The target was a protein annotated as a tagatose 1,6-diphosphate aldolase, from the Terrabacteria group.

Target sequence: MFEFKGFNLIKGQEIDLKIEEKVPADEEKGFVPAYKYDMVLHGTSTKVGFIDIRIGYCEGLYYGGHIGYTVLEPYRGNSYSVKACNLIKQVAEAHDMDKLYITCNPDNDPSKRTCEKLGLVLKEIIDLPPHNDMYQQGEKQKCIYEWVL

Starting minibinder: MSEKKEKALEKLKELAEKLKEKKDYELLKEAAKILSENFGFYEKAINGNVILGADGSSFPEMDKEQRYRYALRIIIGVIEALS

All structures and effects on binding described here were predicted by a model, not measured at the bench.

## Design 1: S58H/F59H

The paired loop mutations S58H/F59H made no appreciable difference in silico. Binder S58 had hydrogen-bonded to target T103, C104 and K142, whereas H58 lay against target M134. Position 59 only grazed the target with either ring. The starting design remained the current lead.

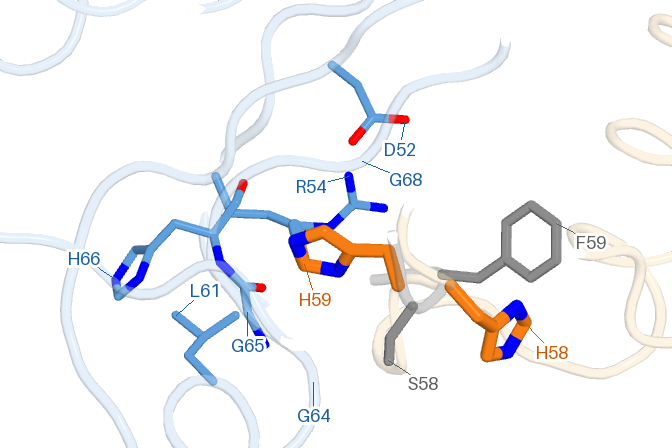
S58H/F59H near target D52, R54 and G64, with old side chains gray, new ones orange and target residues blue. Throughout, dashed lines are the polar contacts of just the one model drawn; some don't hold up in repeat predictions, and the text doesn't count them.

## Design 2: V78E

V78E, in helix 3, was expected neither to help nor to hurt. Valine had scarcely reached the target, while glutamate formed a salt bridge with target R76 and a hydrogen bond to the E73 backbone. Binder K5 lost its salt bridge to target E73, possibly cancelling the gain.

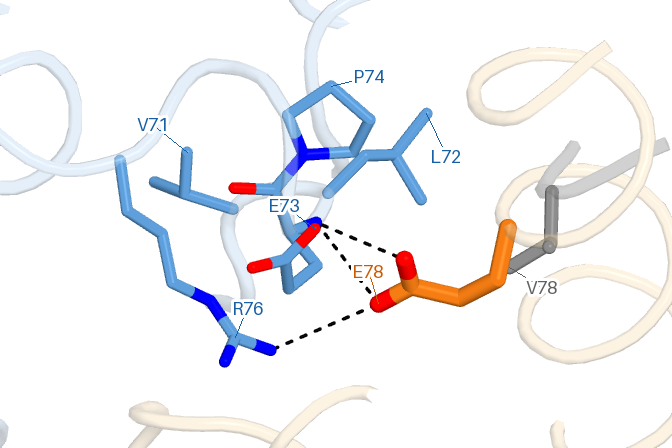
V78E beside target L72, E73 and R76.

## Design 3: D55E/S58H/P60A

The calculation was indifferent to D55E/S58H/P60A. In this binder loop, E55 reached target Y69 and P110, and the A60 backbone bonded to target R54. H58, however, gave up the serine's hydrogen bonds, so opposing effects may have been hidden.

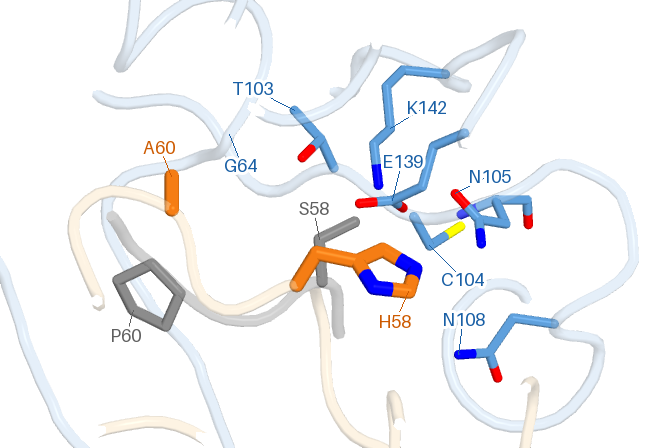
S58H and P60A with target G64, T103 and K142.

## Design 4: F41Y/E61Q/I74V

F41Y/E61Q/I74V outperformed the start in silico and became the current lead. Binder loop residue F41 had rested on target T70; tyrosine instead lay along E73 and R76 and hydrogen-bonded to the E73 backbone. Binder Q61 kept the contact with target F31 and added bonds to the G30 and V32 backbones, plausibly because an amide can donate hydrogen bonds where a carboxylate cannot. In helix 3, V74 retained target F50 and also touched T70. No single mutation could be credited.

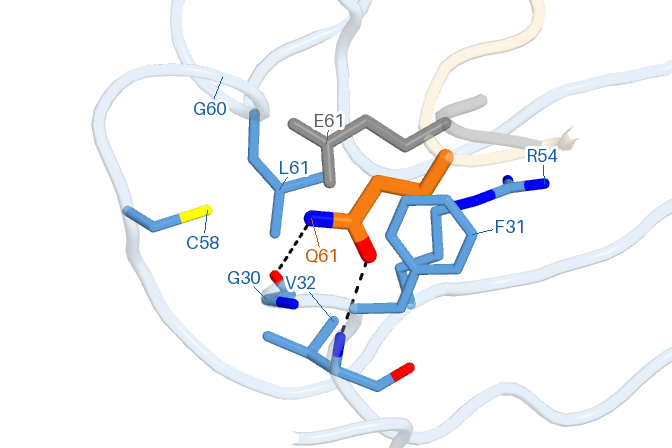
E61Q among target G30, F31, V32 and L61.

## Design 5: P60A

P60A alone was favored by the calculation and carried forward. Both residues contacted target R54 and G64 and made a backbone bond to R54, so the gains lay elsewhere: binder D55 met target Y69, S57 bonded to target T103, and R67 to target Q137. Removing the proline ring may have let the loop settle, although no benefit had shown in design 3's combination.

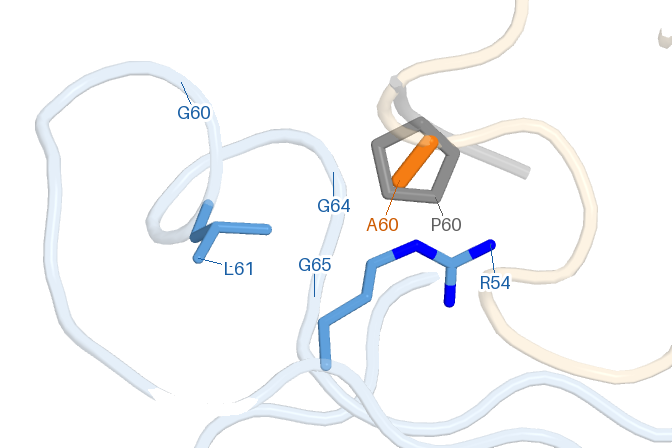
P60A next to target R54 and G64.

## Design 6: L82V

L82V, at the end of helix 3, left the prediction essentially unchanged. Either side chain covered target P74. Binder Y41 gained contacts as F39 and G40 lost their backbone bonds to target R76, apparently an even exchange.

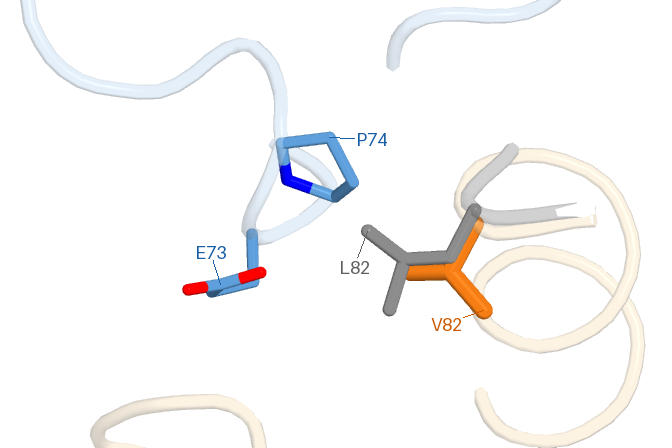
L82V with target E73 and P74.

## Design 7: S57G/S58H

S57G/S58H performed on a par with the current lead in silico. Binder S57 had hydrogen-bonded to target R54, G64, I67 and T103, and S58 to target Y69, yet their replacements merely brushed the surface. The contacts did not explain why this cost so little.

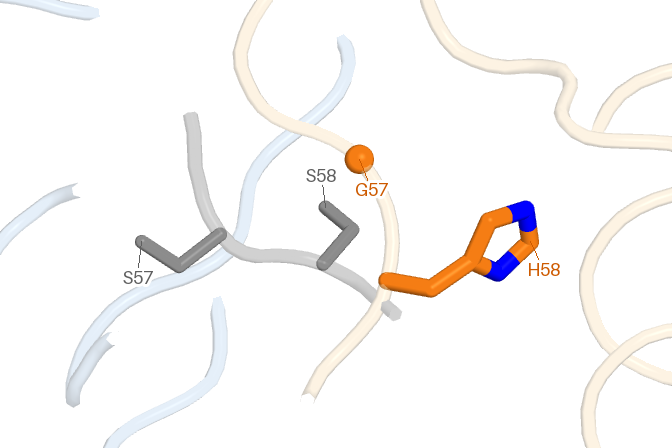
S57G/S58H, with the old binder superimposed on the new pose.

## Design 8: S58M

The calculation showed no preference for S58M. A hydrogen bond to the target Y69 backbone gave way to contacts with target D52, G68 and Y69, suggesting that this loop position could accommodate a longer side chain without profiting from it.

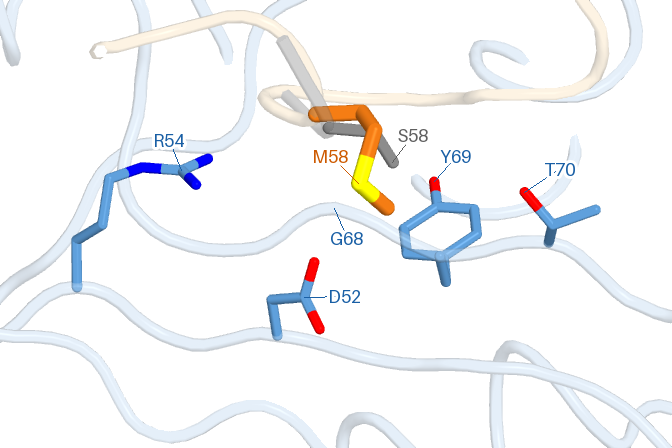
S58M against target D52, G68 and Y69.

## Design 9: R73F

R73F, in helix 3, was expected to hurt binding. Arginine had stretched across target E20 and F50 and paired with D38, while phenylalanine kept only F50. This patch combines acidic groups with an aromatic ring, and probably suits a side chain offering both positive charge and an aliphatic stem.

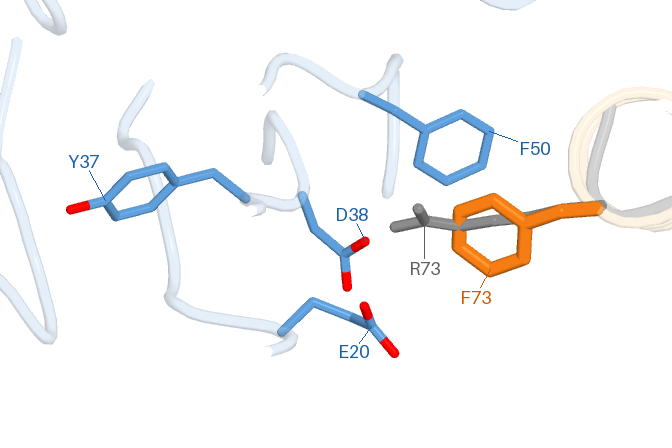
R73F facing target E20, D38 and F50.

## Design 10: R73P/A81M

R73P/A81M was strongly disfavored by the calculation. Proline lost the arginine's contacts and, lacking a backbone NH, may also have distorted helix 3. Farther along that helix, M81 touched target E73 and P74 where alanine had touched L72 and P74. Binder K5 and F39 lost their hold on target E73. Design 9 made position 73 the likelier culprit, but methionine could have contributed.

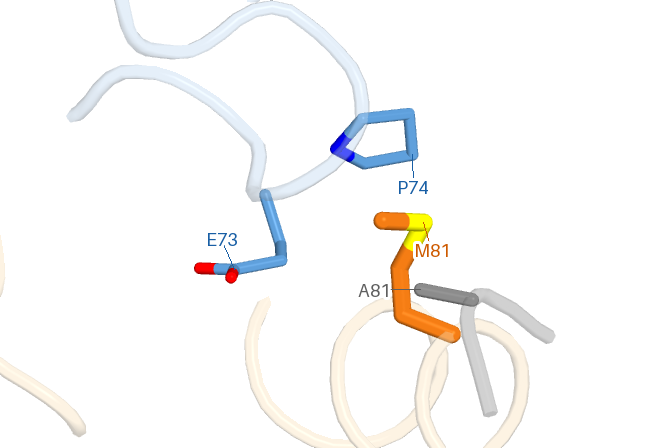
A81M near target E73 and P74, with the old binder overlaid on the new pose.

## Design 11: D55E/V78E

With D55E/V78E, the design outperformed the current lead in silico and replaced it. The longer binder E55 gave up a backbone pairing with target Y69, but lay against Y69, V71 and P110 and hydrogen-bonded to S81. Binder E78 bonded to the target E73 backbone, despite that residue's like charge. Neither mutation had brought a gain in design 2 or 3, so the benefit may have depended on their pairing or on the mutations adopted since.

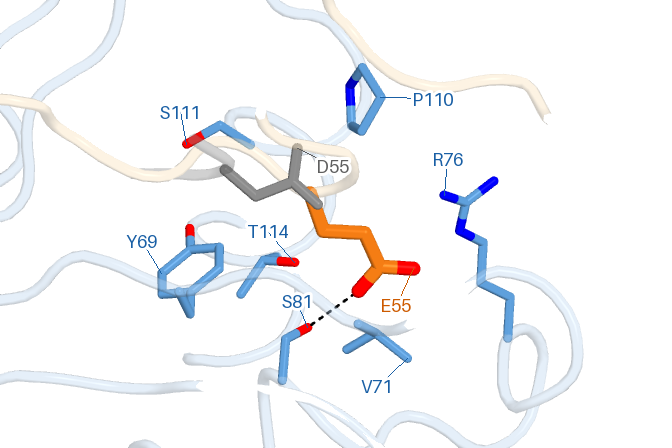
D55E among target Y69, V71, S81 and P110.

## Design 12: G56A/S57G

G56A/S57G came out about even in the calculation. Binder G56 had made a backbone bond to target S111, and S57 had rested on target G68. Their replacements made only glancing contacts, again suggesting some tolerance in this stretch of loop.

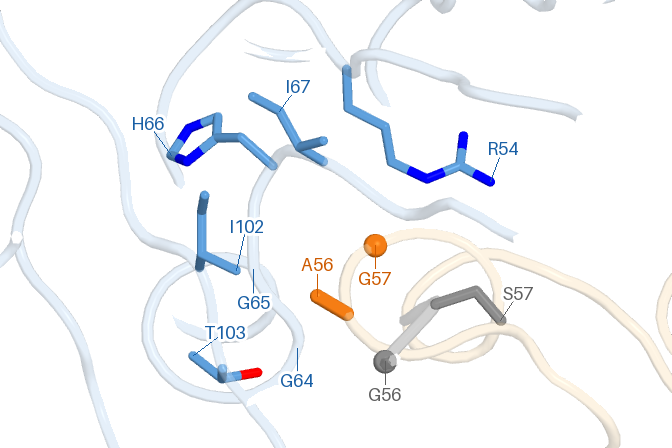
G56A/S57G near target G64, I67 and T103, with the old binder overlaid on the new pose.

## Design 13: F39D/Q61E/Y70E

F39D/Q61E/Y70E underperformed by a wide margin in silico. New salt bridges did form, from D39 in helix 2 to target R76 and from E70 in helix 3 to target K36. But E70 lost the tyrosine's bond to target T70 and sat near the like charge of target D52. Binder E61 lost its bond to target G30, and Y42 let go of target N105 and D107. These costs presumably outweighed the new ion pairs, though the blame could not be divided.

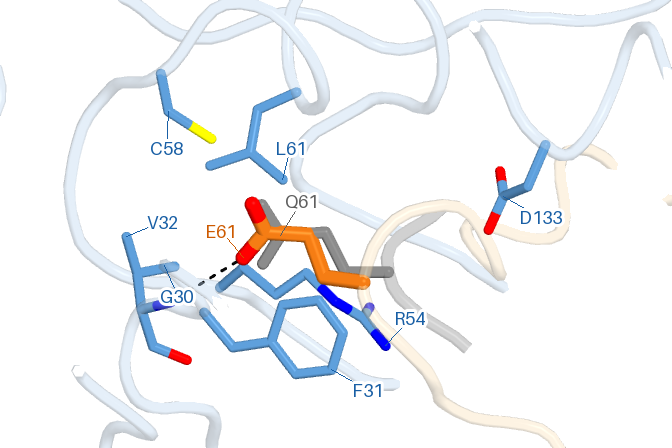
Q61E beside target G30, F31 and V32.

## Design 14: G48K/S58H

G48K/S58H was expected to hurt considerably. Binder loop position 48 had no lasting target contact before or after, while H58 traded a bond to target G64 for contact with G68. Binder K5 and F39 lost their links to target E73. Because S58H had been tolerated in earlier combinations, suspicion fell on G48K, perhaps through a backbone shape that needs glycine, but it was not tested alone.

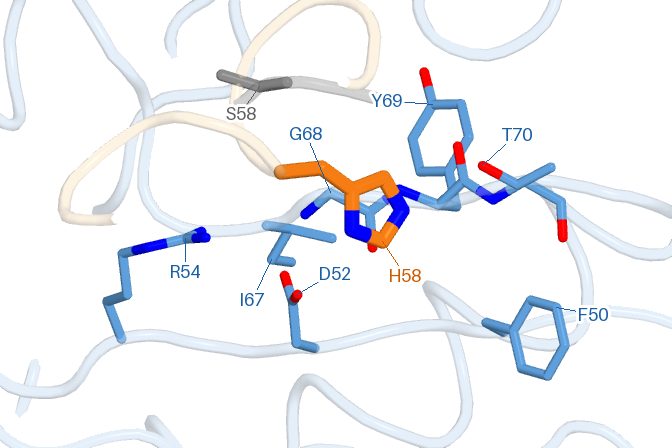
S58H near target D52, R54 and G68.

## Design 15: F59H

The calculation heavily disfavored F59H on its own. Phenylalanine had made no persistent target contact, whereas histidine engaged target G68 and Y69. The pose shifted, and binder K5 and F39 came away from target E73, with F39 also losing target R76. Phenylalanine may have supported this lead's loop conformation, a role that would depend on context, since design 1 had tolerated histidine.

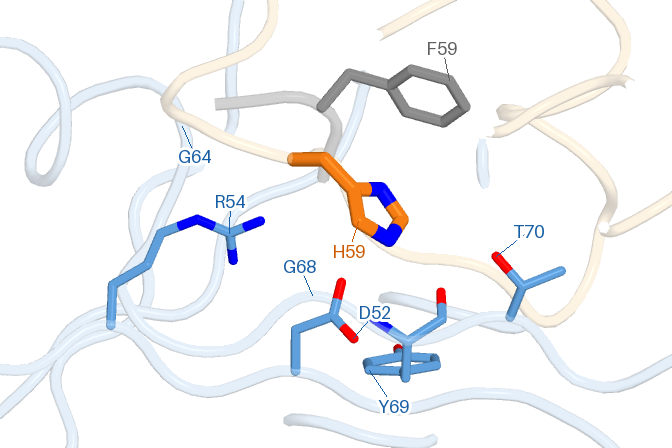
F59H with target G68, Y69 and T70.

## Design 16: N49R/E78Y/L82A

N49R/E78Y/L82A underperformed the current lead in silico. R49, in strand 2, made fuller contact with target Q137. In helix 3, Y78 covered target E73 and P74 without the glutamate's hydrogen bond, and A82 hardly reached P74. Salt bridges from binder K5 and K44 also disappeared, and any of these losses could have mattered.

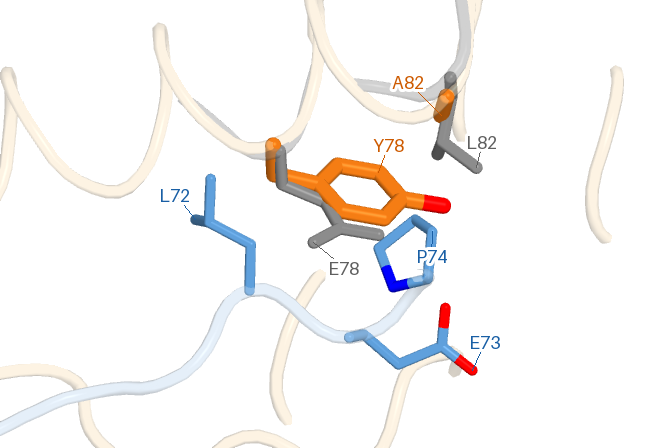
E78Y and L82A beside target L72, E73 and P74.

## Design 17: I46T/Q61V/E78V

For I46T/Q61V/E78V, the expected harm was large. T46, in strand 1, exchanged contact with target G138 for a bond to the Q137 backbone. Binder V61 still touched target F31 and L61 but lost the bonds to G30 and V32, and binder V78 lost the bond to target E73. Removing these polar contacts was a plausible cause, though none was isolated.

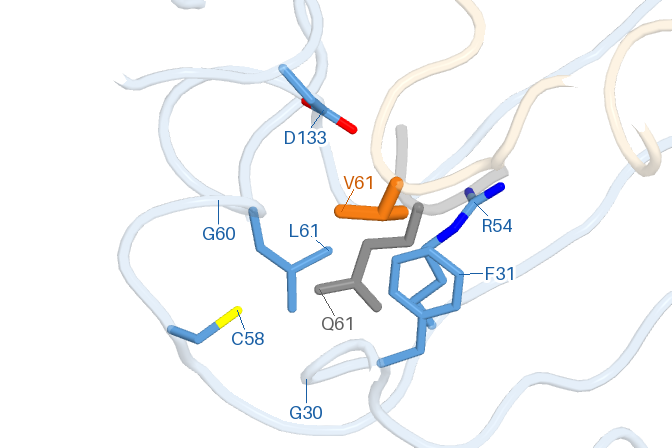
Q61V among target G30, F31, R54 and L61.

## The resulting binder

Design 11 was the best overall, carrying F41Y/D55E/P60A/E61Q/I74V/V78E. It far outperformed the start in silico, and its interface was predicted with confidence.

Final sequence: MSEKKEKALEKLKELAEKLKEKKDYELLKEAAKILSENFGYYEKAINGNVILGAEGSSFAQMDKEQRYRYALRVIIGEIEALS

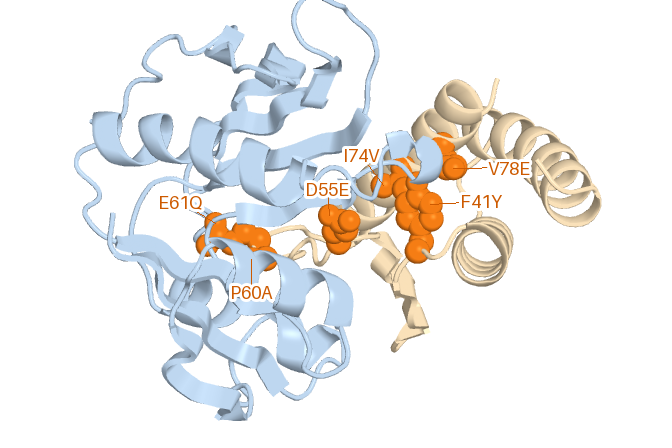
The final complex, with the target pale blue, the binder pale orange and side chains that differ from the start as orange spheres.

The predictions favored a binder that hydrogen-bonds to exposed target backbone while covering nearby side chains. Tyrosine at binder position 41 and glutamate at 78 did this at target E73, and glutamine at 61 did so around target F31. Glutamate at 55 reached target S81 and P110, and valine at 74 covered target F50 and T70. All of these were adopted in groups. Single mutations gave firmer support to arginine at 73, facing target E20, D38 and F50, to alanine over proline at 60, and to phenylalanine at 59 in the final loop.

Binder positions 56 to 58 were often tolerant, and 82 accepted leucine or valine. The calculations argued against phenylalanine at 73 and, less cleanly, against proline there, lysine at 48, and acids placed together at 39, 61 and 70. Several disfavored designs lost the contacts of binder K5 and F39 with target E73, so the predictions favored preserving that arrangement over adding new contacts at its expense.